User: The target is a bacterial pyridoxamine 5'-phosphate oxidase putative domain-containing protein: MASPSDRFRQIISYALVTGRDAHGKPTLGAVTSARARVQPSRRLIRDAGGNEHLASHVIYTDAPLTLLHRLWLPGEDTSDFNRARRPVAVDELVDGAGMVRFRKVWL

The starting nanobody, numbered sequentially, is: EVQLVESGGRLVRTGGSLRLSCAASGRTFRTAEYGWFRQAPGKEREVVAAINWNSPITWHADFVKGRFTISRDNAKNTVYLQMNSLKPEDTAVYYCAAVAVPDDSPEPQDYWGQGTQVTVSS

This is the structural model for those sequences.
């Protein structure tokens, strides 16, 4: 049976927020690439503050993404930190035995 | 202002155990997701473990699975990292971080602690 990871054919990039500068703006660490499946979405998703957000994308990946990461979709300019996207929500996906771990990231 | 304060880092021998604590002080949060991160000298900061705002969902990096466990005590507004079977490559400054919504704000914000040093000797 094919697993979800067999369909991770795209490349996303991501960086960890490492702190804040003097103006309170996040600083980013090194950019890393990962395999992913990126899909358009129009689903309402609640963020950590309980605010509804109309998600533009959902991303499936085994990369260790958290809400403290920022990411770029395939083909986006990773030198442009202003266009790095903040995840709205990150869900963990597990198989029926609780063994396989993937992230479902809403943008 | 909200402050995250880590404690518990110290020198231990290979195979030893430590428990790190991260206490949030100042303003209270309506919701918070916490993470433990680490940075060894000359290396990039990396995520170690995370705990979601709607416990009991936790996540641990593969390089620490079976050895480290993140947990939280909501009554104490404190997050822990239990570290077992420590190895020299676990030597790093460990940081607590949060994505949290303060009681007086509609927006989630990112918070970082100052770090606590963990050193694992041979």
């Amino acid at each position: 049976m094919a697993s979800p990871s067999d369909r991770f054919r795209q490349i996303i990039s991501y960086a960890l927020v490492t702190g804040r500068d003097a103006h309170g703006k996040p600083t980013l660490g090194a950019v890393t690439s990962a395999r992913a499946r990126v899909q358009p979405s129009r689903r309402l998703i609640r963020d950590a503050g309980g605010n509804e957000h109309l998600a533009s994308h959902v991303i499936y990946t085994d990369a260790p993404l958290t809400l403290l990461h920022r990411l770029w979709l395939p083909g986006e300019d990773t030198s442009d930190f202003n266009r790095a996207r903040r995840p709205v929500a990150v869900d963990e996906l597990v198989d029926g035995a609780g063994m396989v771990r993937f992230r479902k990231v809403w943008l | 202002e909200v402050q995250l304060v880590e404690s518990g880092g110290r020198l231990v021998r290979t195979g030893g155990s430590l428990r790190l604590s991260c206490a949030a002080s100042g303003r209270t949060f309506r919701t918070a997701e916490y993470g433990w991160f680490r940075q060894a000298p000359g290396k990039e900061r990396e995520v170690v473990a995370a705990i979601n705002w709607n416990s009991p969902i936790t996540w641990h990096a593969d390089f620490v699975k079976g050895r480290f466990t993140i947990s939280r005590d909501n009554a104490k507004n404190t997050v822990y990292l239990q570290m077992n079977s420590l190895k020299p490559e676990d030597t790093a400054v460990y940081y607590c971080a949060a994505v949290a919504v303060p009681d007086d704000s509609p927006e989630p914000q990112d918070y970082w602690g100052q770090g606590t040093q963990v050193t694992v000797s041979s």

Expert: Every structure and effect on binding here is a computational prediction, not a measurement.

User: Does W59L in the binder's CDR2 help or hurt?

Expert: It helps, by prediction, and this design becomes the incumbent. Leucine keeps tryptophan's contacts with target P64 and R103. Binder T31 loses a hydrogen bond, while E33 gains one to the backbone of target L67. The smaller side chain may let the binder settle better.

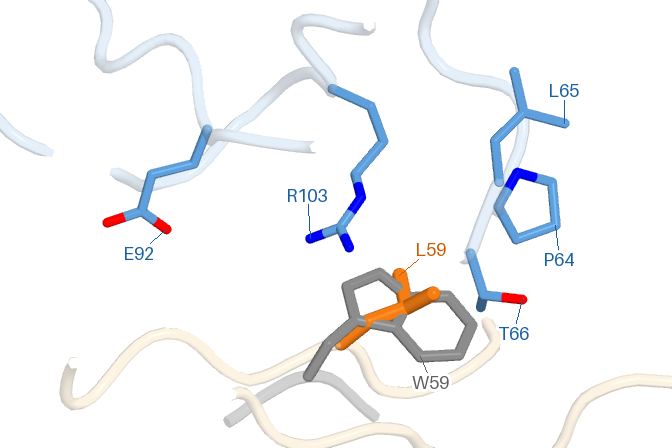
W59L near target P64 and R103, with the old side chain gray, the new one orange and target residues blue. The close-ups each come from a single predicted structure, whose polar contacts are dashed; some don't hold up in repeat predictions, and the text doesn't count them.

User: Can you tell me whether L59F with Q109R improves or worsens binding?

Expert: It worsens predicted binding, so the incumbent stays. Phenylalanine still meets target P64 and R103, and the CDR3 arginine only grazes target R86, as glutamine does. The contacts don't explain the drop.

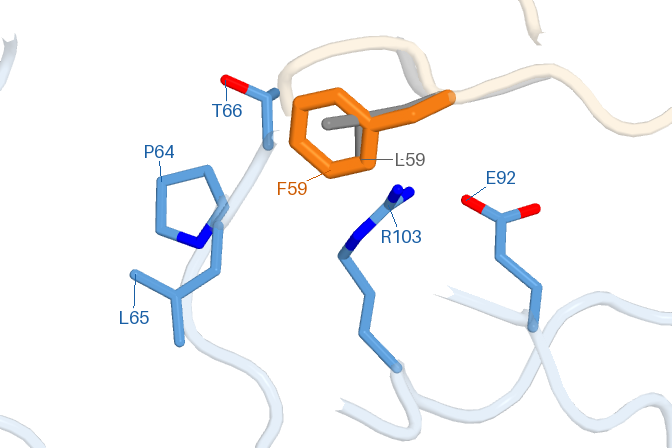
L59F beside target P64 and R103.

User: Is binding preserved, improved or reduced following L59W and V101I?

Expert: Greatly reduced in the model, so neither is kept. In CDR3, isoleucine holds target G49 but loses A48, and hydrogen bonds to target A30 and R86 disappear. Undoing the helpful leucine probably contributes, though V101I may too.

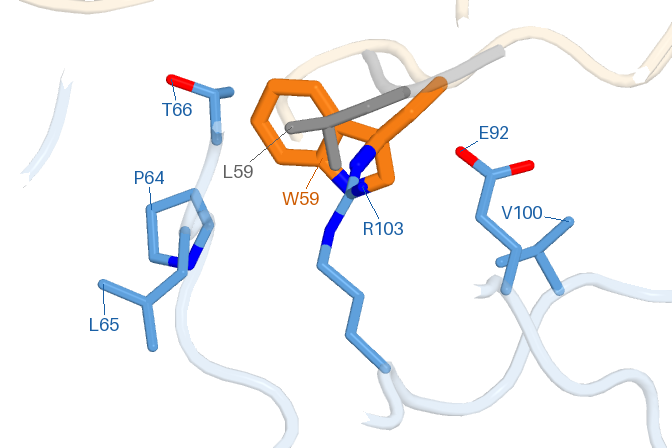
L59W among target P64, T66 and R103.

User: Would ordering E33D give me a better binder than I have now?

Expert: No, it is predicted to be far worse. In CDR1, E33 lies against target T66 and L67 and hydrogen-bonds to the L67 backbone. Aspartate still touches L67 but loses the rest. It has the same charge and is one carbon shorter, so reach appears to matter.

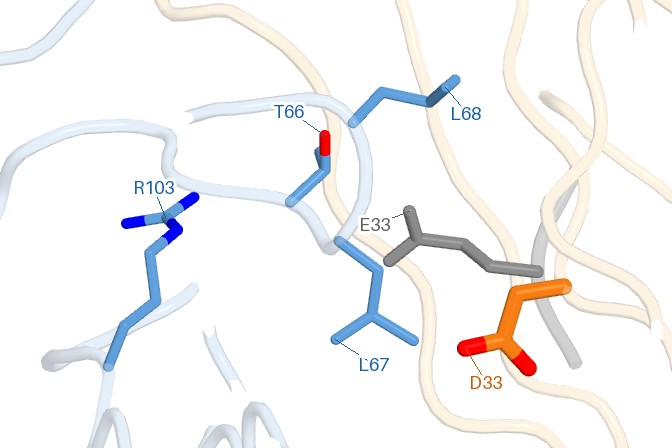
E33D next to target T66 and L67.

User: True or false: with T31I and N54K, the binder no longer binds as well as the incumbent.

Expert: False; it is expected to bind better, and both changes carry forward. In CDR2, lysine forms a salt bridge with target D91, where asparagine has no lasting contact. Binder position 31 has no stable partner either way. The charge pair is the likelier cause, although neither change is tested alone.

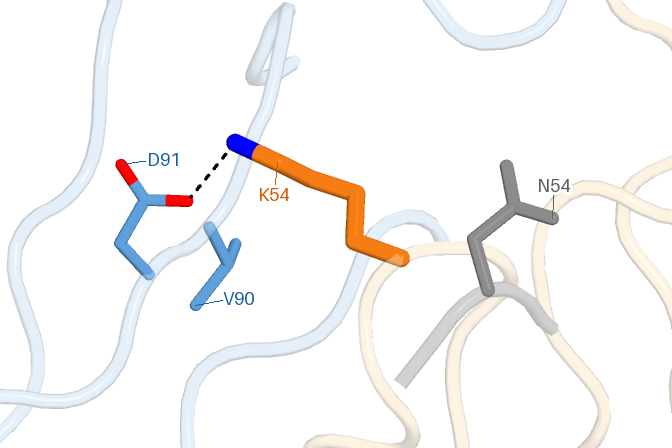
N54K with target V90 and D91.

User: Does E33R with L59I help or hurt?

Expert: It hurts predicted binding badly and is dropped. The model cannot place the binder reliably, so there are no new contacts to read. Replacing the glutamate that bonds to target L67 with a larger, positive residue is a plausible cause, but L59I could share the blame.

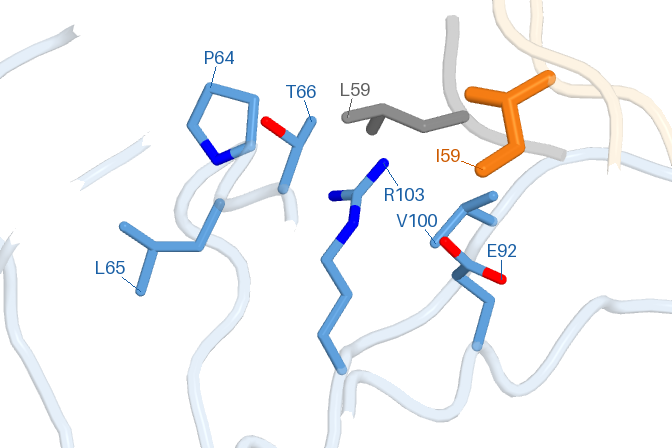
L59I with target P64, T66 and R103.

User: Do A32K, P108L and Q109E together improve or worsen binding?

Expert: They worsen it in the model, and the incumbent stands. In CDR1, lysine firms up alanine's faint contact with target A48. In CDR3, L108 adds a backbone hydrogen bond to target R86, and E109 just brushes target R20 and R86. However, binder R30 and V101 no longer rest against target G49, which may outweigh those gains.

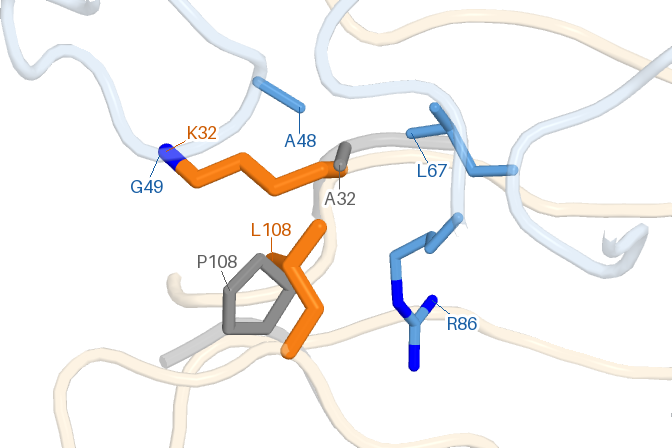
P108L and A32K near target A48, G49 and R86.

User: Is binding preserved, improved or reduced after A97V and P108W?

Expert: Reduced, as computed, so both CDR3 changes are discarded. Valine sits more firmly against target L68, and tryptophan extends proline's contact with target R86 to D47 and L67. Meanwhile the binder's framework loses packing against target L16, A30 and P64, suggesting that added bulk here loosens the fit elsewhere.

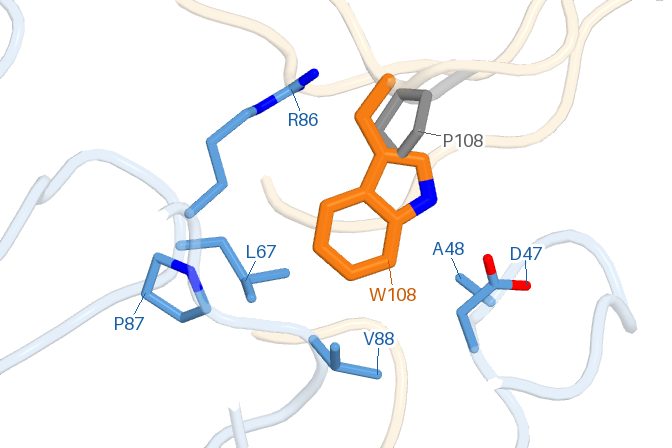
P108W beside target D47, L67 and R86.

User: Would ordering just A32K and P108L give me a better binder?

Expert: No, the prediction is a worse one. Both new side chains reach target A48, but packing against target G49 is lost again, and binder E33 parts from target T66. The pair is unfavorable with or without Q109E.

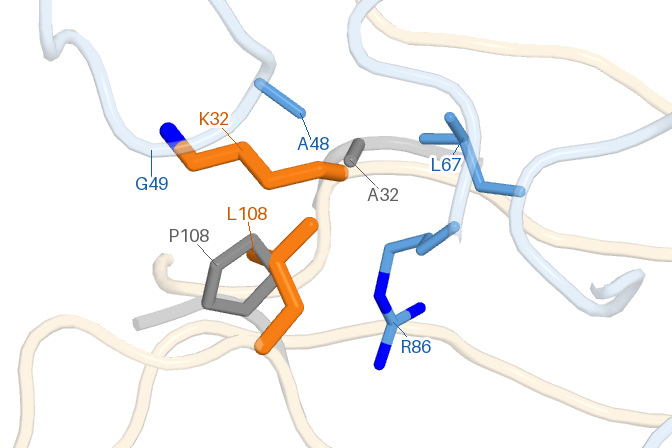
P108L and A32K with target A48, L67 and R86.

User: True or false: with K54R and I57T, the design no longer binds as well as the incumbent.

Expert: False; predicted binding is about the same, so the incumbent remains. Arginine keeps the salt bridge to target D91 and also touches A89. Threonine, also in CDR2, meets target D91 as well as isoleucine's partner, E92. Either positive residue seems to serve at binder position 54, and the extra contacts bring no evident gain.

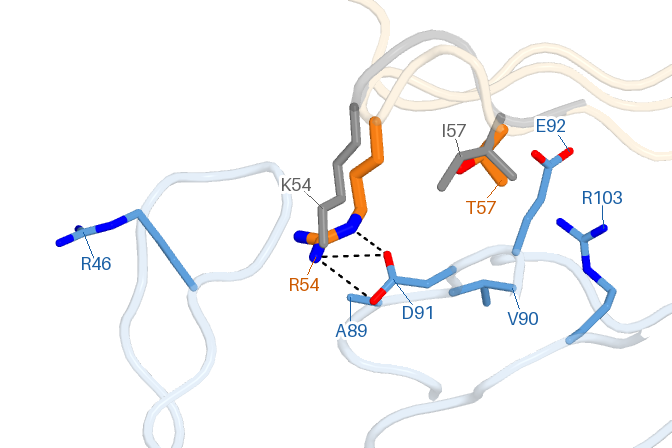
K54R and I57T near target A89, D91 and E92.

User: Does N52L with L59W help or hurt?

Expert: It hurts greatly in the model, and neither is kept. Leucine touches target L67, but its side chain cannot make asparagine's hydrogen bond to the target V90 backbone. Tryptophan trades target R103 for L16, and binder K54 loses its salt bridge. Both changes may help unseat CDR2.

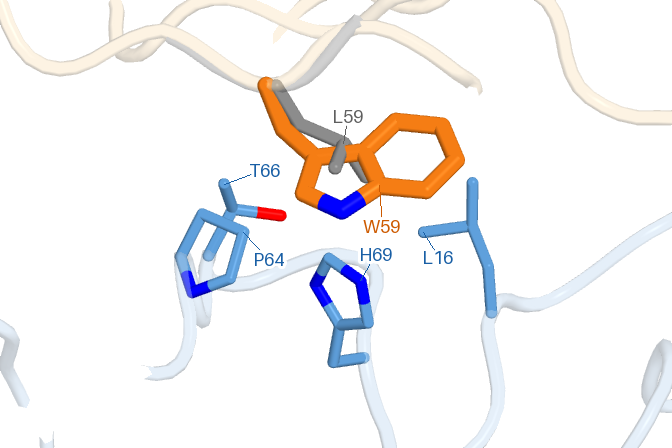
L59W near target L16 and P64, with the old binder laid onto the new pose.

User: Can you tell me whether R30Q with V99I improves or worsens binding?

Expert: It sharply worsens predicted binding, so the incumbent holds. Glutamine gives up the CDR1 arginine's hydrogen bond and packing with target G49. Isoleucine still covers target L67 and L68, but binder D110 loses its salt bridges to target R70 and R86, pairing with R20 instead. Either loss could matter.

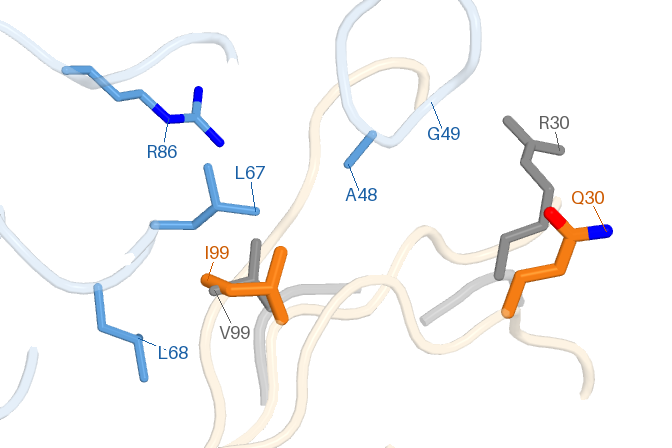
V99I and R30Q with target G49, L67 and L68.

User: Is binding preserved, improved or reduced following A32K, N52Q and Q109E?

Expert: Improved, by prediction, making this design the incumbent. Where alanine only skims the target, K32 forms a salt bridge with target D47 and lies along A48, G49 and L67. Glutamine keeps the bond to target V90 and also reaches A48. Binder position 109, previously unengaged, pairs with target R20. A32K and Q109E also appear in a losing design with P108L, so their value seems to depend on their company, or N52Q supplies the gain.

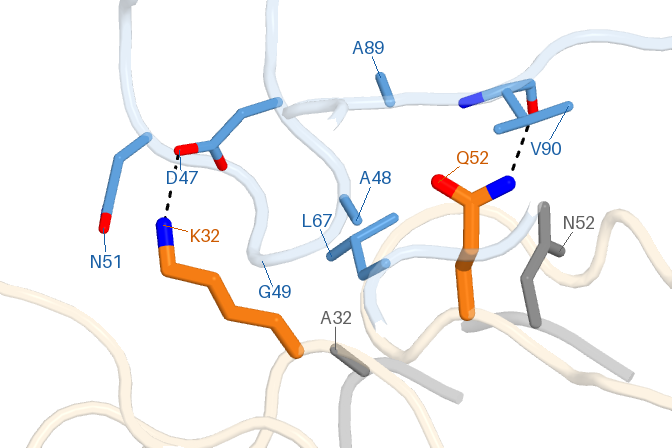
A32K and N52Q among target D47, A48 and V90.

User: Would ordering W53F with I57G give me a better binder?

Expert: Yes, a better one is expected, and both changes carry forward. Phenylalanine keeps tryptophan's backbone hydrogen bond with target A48 and its contact with G49. Glycine gives up isoleucine's contact with target D91, while the backbone of binder H60 gains a hydrogen bond to target E92. A slimmer CDR2 may fit this strand more closely.

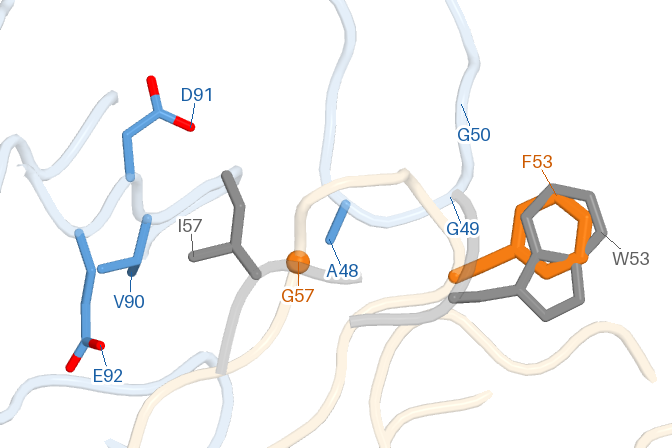
W53F and I57G near target A48, G49, D91 and E92.

User: True or false: with E33T and A50F, the design no longer binds as well as the incumbent.

Expert: True, it is modelled to bind far less well. Threonine loses target T66 and the bond to the L67 backbone, much as aspartate does. Phenylalanine presses against T66, which alanine hardly reaches, and binder K32 loses its salt bridge. Short reach at binder position 33 is again suspect, though bulk at 50 may add harm.

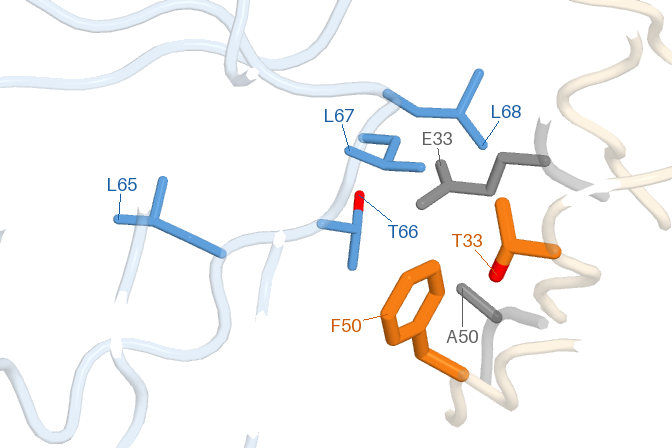
E33T and A50F beside target T66 and L67.

User: Do A50S, F53N and V99W help or hurt?

Expert: They hurt predicted binding severely and are dropped. Serine, like alanine, only grazes target T66. Asparagine loses the backbone bond to target A48 and the contact with G49. Tryptophan retains valine's partners, target L67 and L68, but may crowd CDR1, since binder K32 slips off target L67 and binder E33 off target T66.

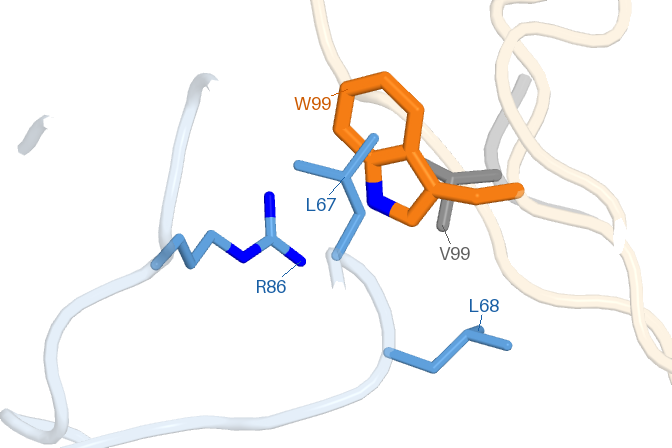
V99W with target L67, L68 and R86.

User: Does F53W with P108L improve or worsen binding?

Expert: It greatly worsens computed binding, so the incumbent stays. Tryptophan lies against target D47 and A48 without phenylalanine's backbone bond. Leucine gains target A48 but loses proline's backbone bond to target R86, and binder K32 loses its salt bridge. The larger side chains may be competing for room around the same target loop.

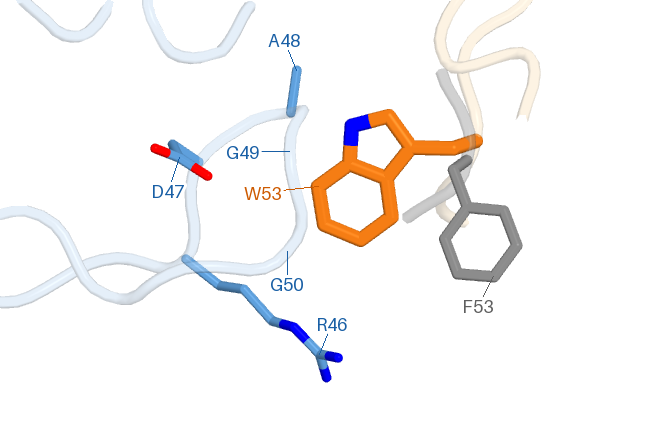
F53W next to target D47, A48 and G49.

User: Is binding preserved, improved or reduced after Q52L and K54D?

Expert: Greatly reduced, by prediction, and neither is kept. Leucine again touches target L67 instead of bonding to V90. Aspartate loses lysine's hold on target A48 and D91, and D91 would be expected to repel it. The two effects cannot be separated here.

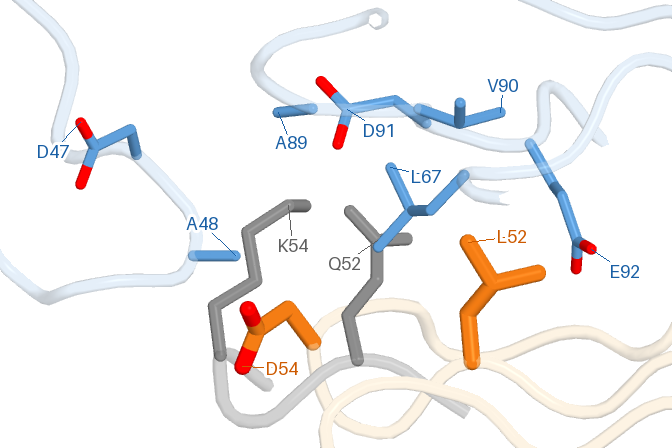
K54D and Q52L near target A48, V90 and D91.

User: Which design is best overall?

Expert: The one carrying T31I, A32K, N52Q, W53F, N54K, I57G, W59L and Q109E. It is predicted to bind far better than the start, with a confidently modelled interface: EVQLVESGGRLVRTGGSLRLSCAASGRTFRIKEYGWFRQAPGKEREVVAAIQFKSPGTLHADFVKGRFTISRDNAKNTVYLQMNSLKPEDTAVYYCAAVAVPDDSPEPEDYWGQGTQVTVSS

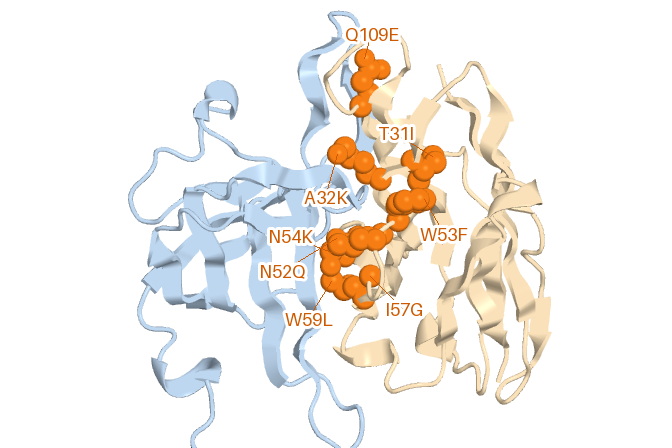
The final complex, with the target pale blue, the binder pale orange and side chains that differ from the start as orange spheres.

User: What does this target want from a binder?

Expert: The predictions favor a hydrophobic center surrounded by matched charges and backbone hydrogen bonds. Binder F37, A97, V99 and W112 together cover target L16, L67 and L68. Positive side chains at binder positions 32 and 54 meet target D47 and D91, while binder D110 pairs with target R70 and R86, and binder D62 with target R103.

On the binder, they also favor glutamate at 33 to reach the target L67 backbone, an amide at 52 for the target V90 backbone, leucine at 59, and phenylalanine at 53 combined with glycine at 57.

They disfavor shortening or reversing the charge of binder E33, leucine at 52, an acid at 54, aromatics at 59, and extra bulk at 99 or 108. Only W59L and E33D are tested alone, so the other preferences are inferred from combined changes.